Engineer: How does a nanobody grip a surface where small hydrophobic side chains lie among charged ones? That is the problem at this site on a recombinase family protein from an unclassified Streptosporangium.

Target sequence: MRRTIAYARVSTRDQNPQLQLDALAEDGYDVLVQEKISSRLRGDRPEFAAALASLRPGDTLKFWKSDRWGRSAAHVLTVVTELRERGVKVVSLAENFDLDTKEGRFMFAVLAAAAEYELVAHGAARRAPG

Starting nanobody, numbered sequentially: DVQLVESGGGLVQPGGSLRLSCAYSGSTSDIFFMDWYRQAPGKERELVAGILVRGSGYADSTNYADSVKGRFTISRDSAKNTVYLQMNSLKPEDTAVYYCNALVVRRGEGSDYWGQGTQVTVSS

Computed backbone of the complex, before any changes:
Amino acid sequence: MRRTIAYARVSTRDQNPQLQLDALAEDGYDVLVQEKISSRLRGDRPEFAAALASLRPGDTLKFWKSDRWGRSAAHVLTVVTELRERGVKVVSLAENFDLDTKEGRFMFAVLAAAAEYELVAHGAARRAPG
Amino acid sequence: DVQLVESGGGLVQPGGSLRLSCAYSGSTSDIFFMDWYRQAPGKERELVAGILVRGSGYADSTNYADSVKGRFTISRDSAKNTVYLQMNSLKPEDTAVYYCNALVVRRGEGSDYWGQGTQVTVSS
């Protein structure tokens, strides 16, 4: 009834991009959204943004690991939290984002701590202007 | 600013076939998904089949609800700006109003556009 959207990022520097695609196919999905190869903006993920915009409550977003789309721990935490609030399931093949499990709760604690560290490092840099 | 017009619905006997068409027009360059939904009386609208619209570097990706796999085929003719739903081996349970949907994504925002619907009735 609801749709599972898998997201993959292909890069000219990936040594084995087929490994990511094979893992997603083996786990299963309805639709594969692939990031186009682009050298214009290294952090730019327009196909990921389009996939996010397409998700409806009850859908599933699937990916190999959050580093395929995440810019930072804070970014990953924000996206996953927003998707959960919309009723979208988040499945990583390498990470557990299920808060009903101890592994998922640990993953979120690690993300929160990393995001906190990023905030402190950013704040320290701003205070140093002189 | 995307317009959708469905056609091809009608009355058919169990085991029969129909082909639905959805002509799309307007600002169509940012269409991300073209989908068929259906709504039977007293039930919620459900996704039947979908197609991820892709450029010429990639094959279109299709997906189906379990209840129609092997019987229904979605396809797209980009030259005619039309999406089709070929429905074979129809069953009374397939009776519903069928809706075409386009999901358009612009600047990270998704917008749904819907057709008026076409009735499919499968009855002996």

Analyst: All structures and binding effects here are inferred by computation, not observed. Initially, the binder's CDR1 residues Phe32 and Phe33 lie against a target helix and neighboring strands, while its CDR3 residues Leu103 and Val105 meet that helix. Binder Asp35 and Asp112 pair with target Arg3 and Arg56, respectively. Each step is compared with the parent sequence, the best binder so far.

Engineer: How do glycine in place of Ser56 and glutamine in place of Leu103 look for binding?

Analyst: Unremarkable, with predicted binding about unchanged, so the parent sequence stays. Gln103 keeps leucine's contact with target Ser54 and adds a hydrogen bond to its backbone, while Gly56 in CDR2 only grazes the target. Binder Tyr58 gains a contact and Leu47 loses one, so the changes may cancel.

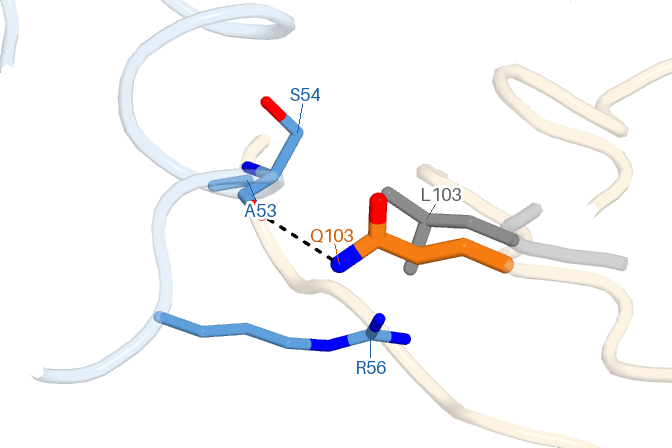
Glutamine in place of Leu103 near target Ala53, Ser54 and Arg56, with old side chains gray, new ones orange and target residues blue. Only one of the repeated predictions is pictured each time, with dashes for its possible hydrogen bonds; only those that persist from model to model count as bonds in the text.

Engineer: Would aspartate in place of Asn101, with alanine in place of Gly108, help or hurt?

Analyst: Hurt, and badly, the predictions say. No reliable bound arrangement emerges. The original CDR3 residues only brush target Arg56 and Ala53, respectively, so their contacts don't explain the loss.

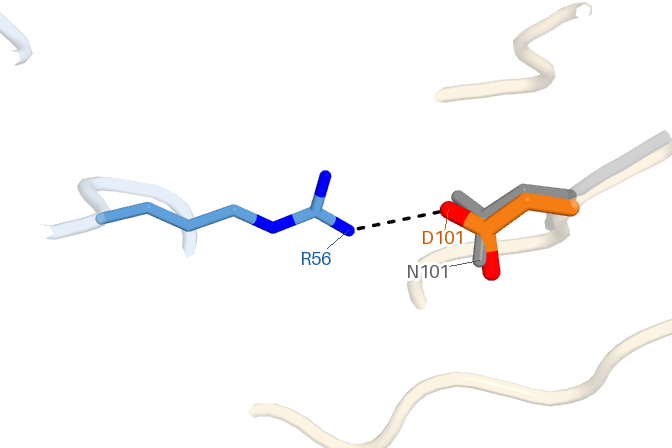
Aspartate in place of Asn101, with target Arg56.

Engineer: Claim: asparagine in place of Gly57, glutamine in place of Leu103, isoleucine in place of Val105 and arginine in place of Glu109 make a better binder. Agree or disagree?

Analyst: Agree, it is predicted to bind better, and becomes the parent sequence. Ile105 keeps valine's contacts with target Ala50 and Ala53, and its extra carbon extends the packing to Ser54. Gln103 again bonds to that serine's backbone; Asn57 and Arg109 contribute little direct contact. Fuller coverage of the helix may help, but no substitution is isolated.

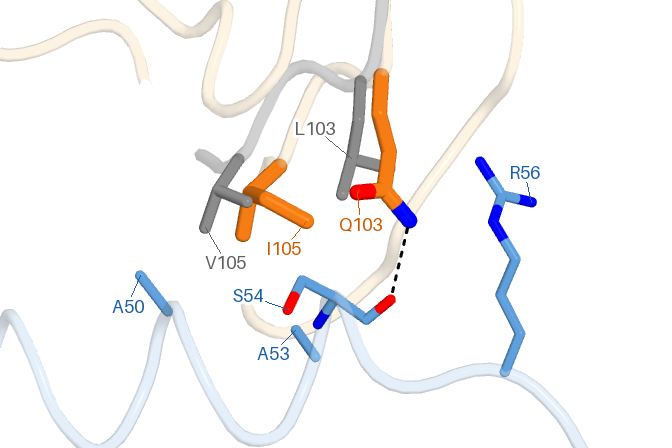
Isoleucine in place of Val105 and glutamine in place of Leu103, with target Ala50, Ala53, Ser54 and Arg56.

Engineer: Are isoleucine in place of Phe33 and histidine in place of Ile105 likely to hurt the interaction?

Analyst: Yes, severely, with no dependable complex predicted. Phe33 spans target Arg3, Ile5, Val31 and Ser54, which a smaller side chain may not manage. Histidine also brings a polar ring to the target's alanines. Either could be responsible.

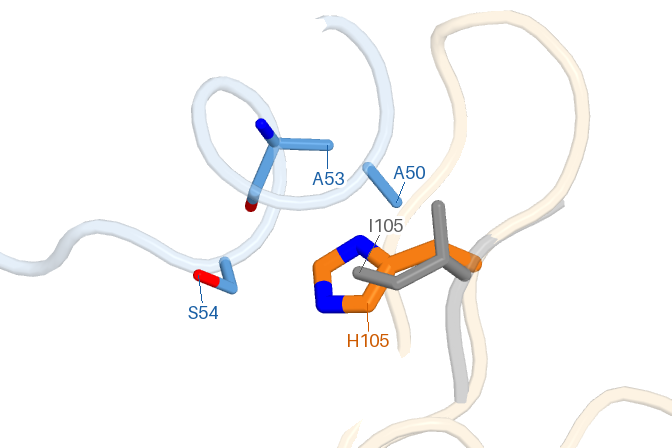
Histidine in place of Ile105, laid onto the parent's pose, with target Ala50, Ala53 and Ser54.

Engineer: How do threonine in place of Asp35 and phenylalanine in place of Ile105 look?

Analyst: Poor; predicted binding deteriorates sharply. Neutral Thr35 loses the salt bridge to target Arg3. Phe105 still covers target Ala50 and Ala53 but trades Ser54 for Ala49. Added packing by binder Phe32 and Leu47 apparently cannot compensate.

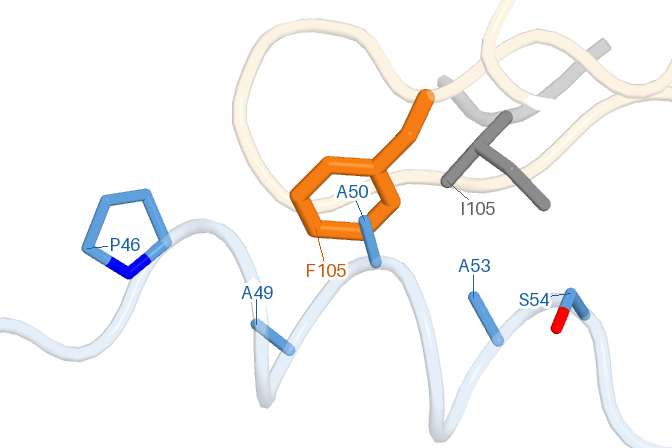
Phenylalanine in place of Ile105, with target Pro46, Ala49, Ala50, Ala53 and Ser54.

Engineer: Would aspartate in place of Tyr58, with glutamate in place of Arg109, help or hurt?

Analyst: Help, according to the predictions, so both carry forward. Binder position 58 has no lasting contact before or after, and 109, now back to its starting residue, still just skims target Ala53. Contacts don't explain the gain, though a more negative binder might suit the site's arginines.

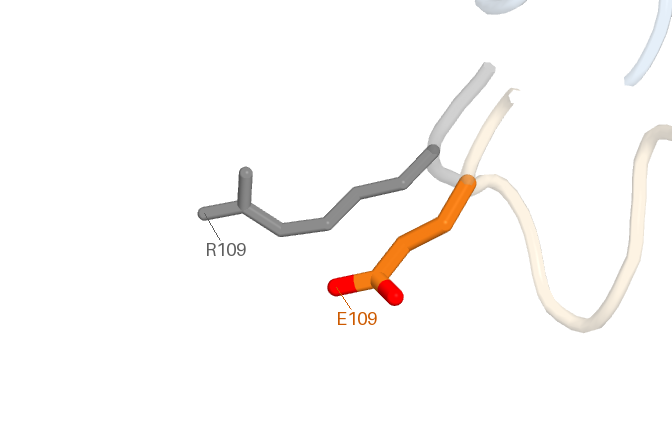
Glutamate in place of Arg109, with no target residue close enough to draw.

Engineer: Claim: asparagine in place of Asp35 and serine in place of Leu52 improve on the parent sequence. Agree?

Analyst: Disagree; it is expected to bind far worse. Asn35 hydrogen-bonds to target Arg3 but lacks the charge for a salt bridge. In CDR2, small, polar Ser52 gives up most of leucine's packing against target Val31 and Val33. Binder Phe32 and Phe33 each lose a helix contact too.

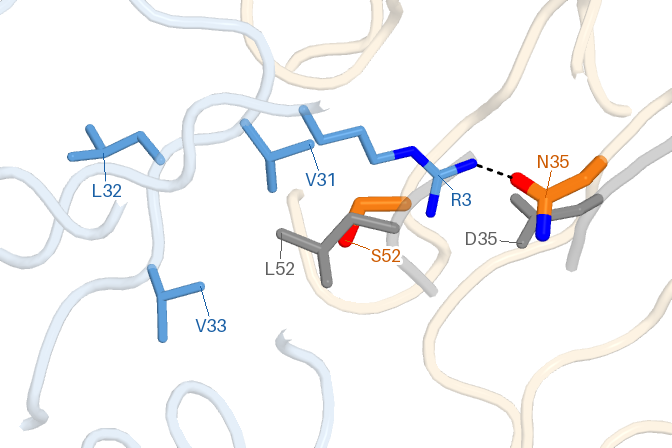
Serine in place of Leu52 and asparagine in place of Asp35, with target Arg3, Val31, Leu32 and Val33.

Engineer: Is tryptophan in place of Asp35, with methionine in place of Glu109, likely to hurt?

Analyst: Yes, the modelled loss is large. Trp35 lies against target Arg3, Ile5, Asp30 and Val31, but the salt bridge disappears, the binder shifts, and its Phe33 leaves Arg3. Met109 stays peripheral. Broad packing seems a poor exchange for the charge pair.

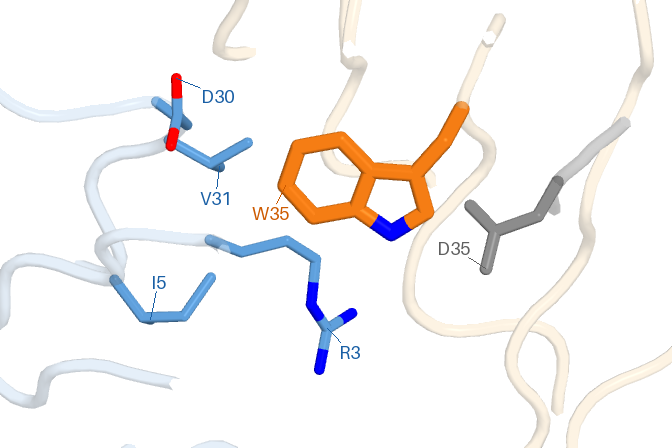
Tryptophan in place of Asp35, with target Arg3, Ile5, Asp30 and Val31.

Engineer: How do serine in place of Phe33 and tyrosine in place of Asn101 look?

Analyst: Very poor for predicted binding, with no credible placement on the target. Serine cannot supply the ring's hydrophobic surface over target Ile5 and Val31, and tyrosine might crowd target Arg56. Their effects can't be separated.

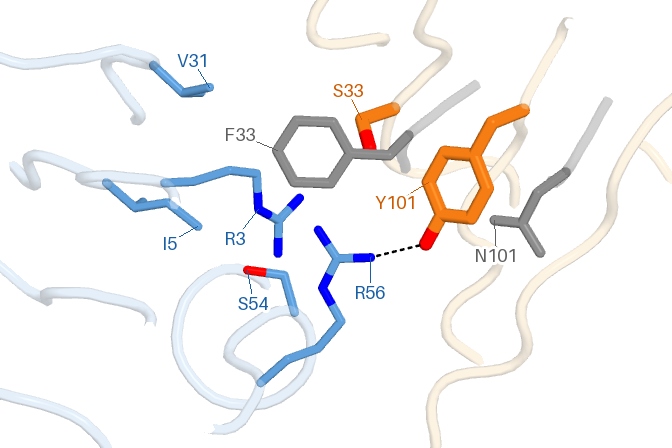
Serine in place of Phe33 and tyrosine in place of Asn101, with target Arg3, Ile5, Val31, Ser54 and Arg56.

Engineer: Would threonine in place of Ser56, with phenylalanine in place of Asp112, help or hurt?

Analyst: Hurt, by a wide predicted margin. Phe112 rests against target Arg56 but cannot balance its charge as aspartate does. Thr56 loses only a glancing contact with target Gln34, making the broken salt bridge the likelier cause.

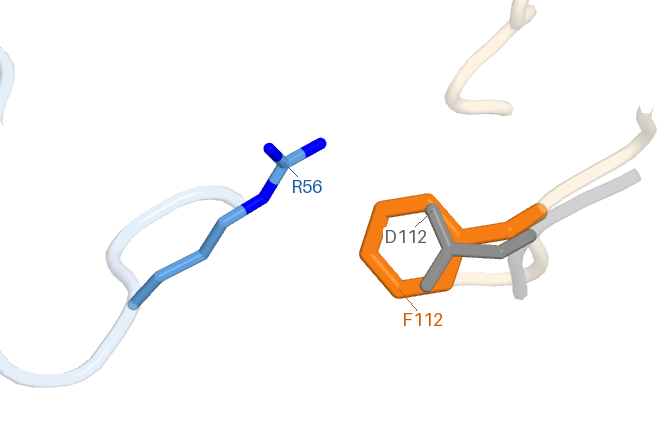
Phenylalanine in place of Asp112, with target Arg56.

Engineer: Claim: leucine in place of Phe32, valine in place of Ile105, and glycine in place of both Arg107 and Glu109 give a better binder. Agree?

Analyst: Disagree; predicted binding is far worse, and the docking is uncertain. Phe32 covers target Ala50, Ala51 and Ser54, so shrinking it along with Ile105 probably thins the packing on that helix. Two glycines could also loosen CDR3.

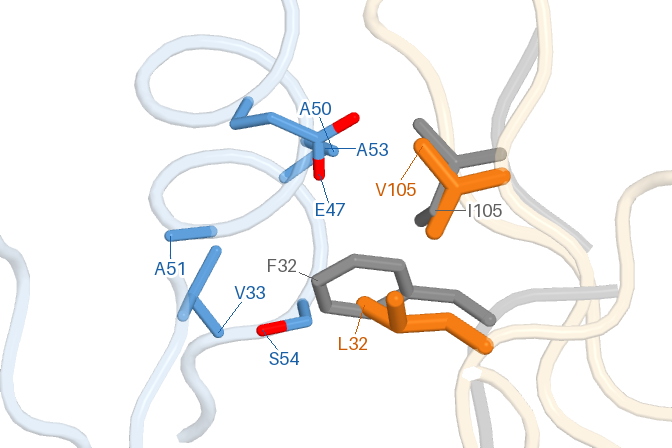
Leucine in place of Phe32 and valine in place of Ile105, with target Val33, Glu47, Ala50, Ala51, Ala53 and Ser54.

Engineer: Are glycine in place of Ser56 and arginine in place of Gly110 likely to hurt?

Analyst: No, they are predicted to help, and both join the parent sequence. Where Gly110 hardly reached target Ala53, arginine packs against it and hydrogen-bonds to the backbone of Ala53, Ser54 and Leu55. Exposed carbonyls at a helix end suit a positive group, apparently despite nearby target Arg56 and Arg86.

Gly56 itself makes little contact, but binder Gly55 now bonds backbone to backbone with target Gln34, and binder Asn57 bonds to Gln34 and the Leu32 backbone. Glycine may let CDR2 settle against this strand, though it brought no net gain earlier, before Asn57 was present.

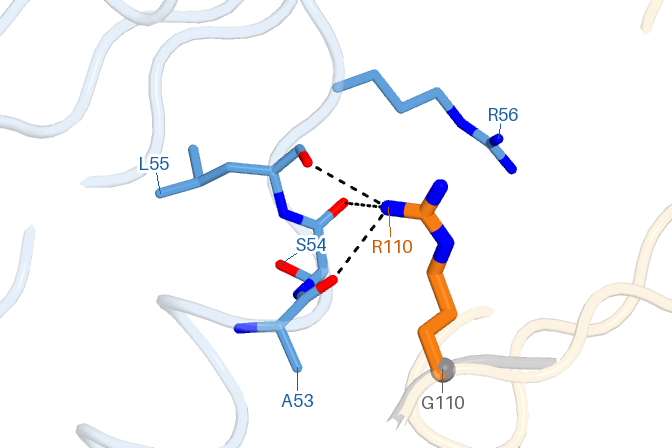
Arginine in place of Gly110, with target Ala53, Ser54, Leu55 and Arg56.

Engineer: How do glycine in place of Asn57 and valine in place of Ile105 look?

Analyst: Poor; computed binding falls steeply. Gly57 loses asparagine's bonds to target Leu32 and Gln34, and Val105 no longer reaches target Ser54. Binder Arg54 gains a salt bridge to target Glu47, yet both loops appear to lose grip, including binder Arg110's bond to target Leu55.

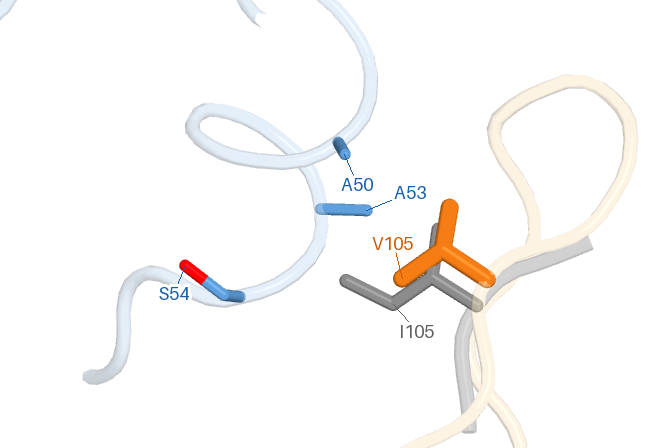
Valine in place of Ile105, with target Ala50, Ala53 and Ser54.

Engineer: Would isoleucine in place of Phe33, glutamine in place of Asp35, aspartate in place of Gly56 and isoleucine in place of Gln103 help or hurt?

Analyst: Hurt greatly, with no trustworthy binding mode predicted. The ring and the charge that meet target Arg3 vanish together. Asp56 might also be repelled by target Glu47, and Ile103 changes the contact with target Ser54, so blame can't be assigned.

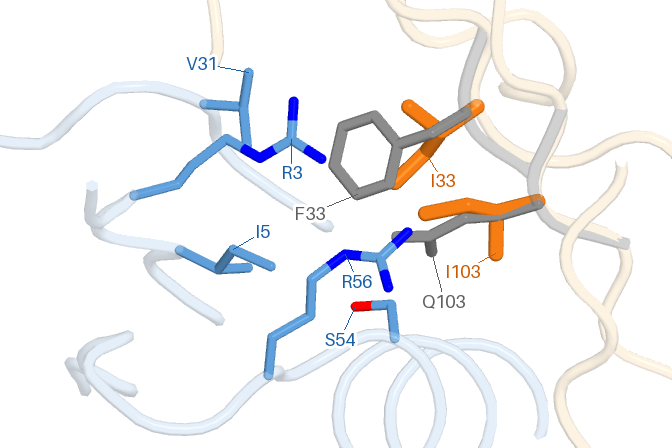
Isoleucine in place of both Phe33 and Gln103, laid onto the parent's pose, with target Arg3, Ile5, Val31, Ser54 and Arg56.

Engineer: Claim: serine in place of Gly56 and glutamate in place of Asp112 beat the parent sequence. Agree?

Analyst: Disagree; it is predicted to bind worse. Glu112 preserves the salt bridge to target Arg56, but binder Gly55 and Asn57 lose their bonds to the target strand's backbone. That fits glycine at 56 permitting a useful loop shape, although the longer glutamate could contribute.

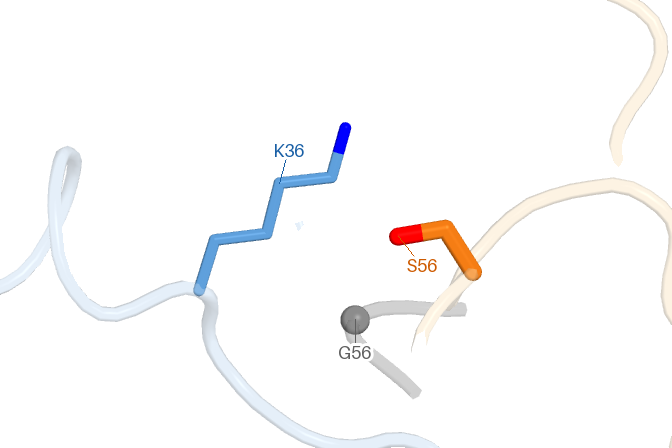
Serine in place of Gly56, with the old binder laid onto the new pose, near target Lys36.

Engineer: Is arginine in place of Phe33, with lysine in place of Arg110, likely to hurt?

Analyst: Yes, heavily, and the predictions find no convincing complex. Arg33 would bring positive charge to a hydrophobic patch beside target Arg3. Lys110 keeps its charge but may not span three backbone carbonyls as arginine can.

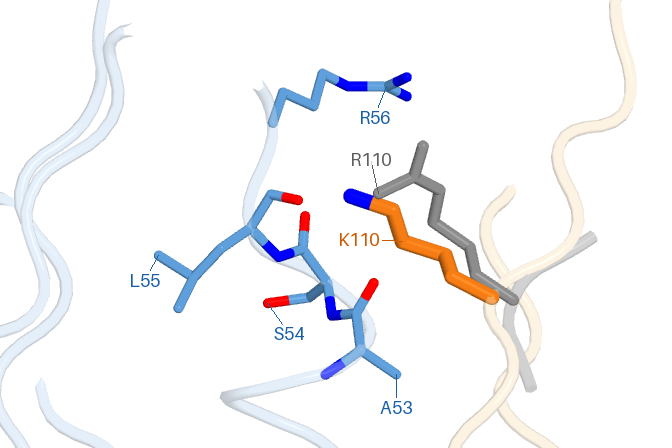
Lysine in place of Arg110, laid onto the parent's pose, with target Ala53, Ser54, Leu55 and Arg56.

Engineer: How do glycine in place of Phe32, arginine in place of Leu52, lysine in place of Gln103 and asparagine in place of Asp112 look?

Analyst: Poor; predicted binding drops drastically, leaving the binder's position unresolved. The first two remove hydrophobic cover around target Val33. The others add positive charge near target Arg56 and remove its acidic partner. Any could matter.

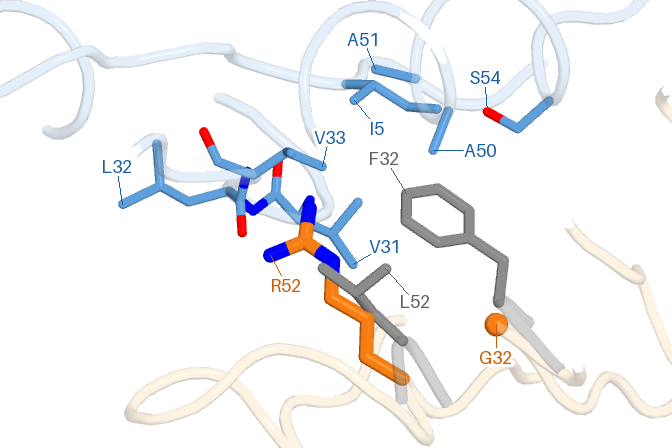
Glycine in place of Phe32 and arginine in place of Leu52, laid onto the parent's pose, with target Ile5, Val31, Leu32, Val33, Ala50, Ala51 and Ser54.

Engineer: Which design is best overall?

Analyst: The one that adds Gly56, Asn57, Asp58, Gln103, Ile105 and Arg110 to the start. It is predicted to bind far better than the original, with a confidently modelled interface.

Its sequence: DVQLVESGGGLVQPGGSLRLSCAYSGSTSDIFFMDWYRQAPGKERELVAGILVRGGNDADSTNYADSVKGRFTISRDSAKNTVYLQMNSLKPEDTAVYYCNAQVIRRGERSDYWGQGTQVTVSS

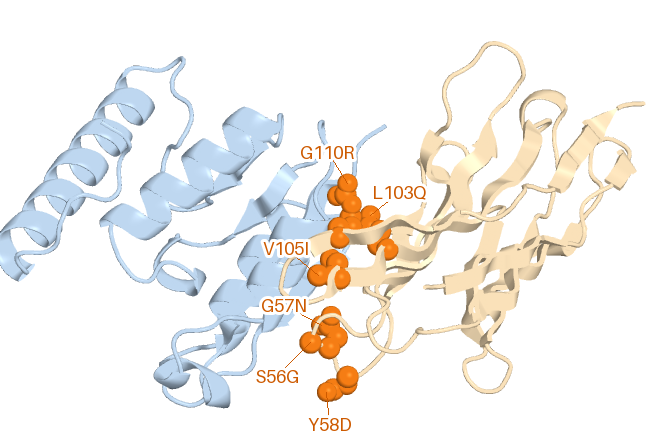
The whole final complex, target pale blue and binder pale orange, with side chains that differ from the start as orange spheres.

Engineer: So what does this target want from a binder?

Analyst: The predictions favor hydrophobic cover flanked by matched charges. On the binder, that means aromatic Phe32 and Phe33 across the helix and strands, Leu52 on the target's valines, and Ile105 on its alanines. Asp35 and Asp112 supply acidic partners for target Arg3 and Arg56.

They also favor hydrogen bonds to exposed target backbone, from binder Arg110 at the helix end and from Gly55 and Asn57 along the strand, with flexible Gly56 between them. Gln103 suits the contact with target Ser54.

Since substitutions always come in groups, individual roles remain inferences. Still, the predictions argue against shrinking the hydrophobic side chains or making them polar, replacing Asn101 beside target Arg56, and trading either salt bridge for bulk.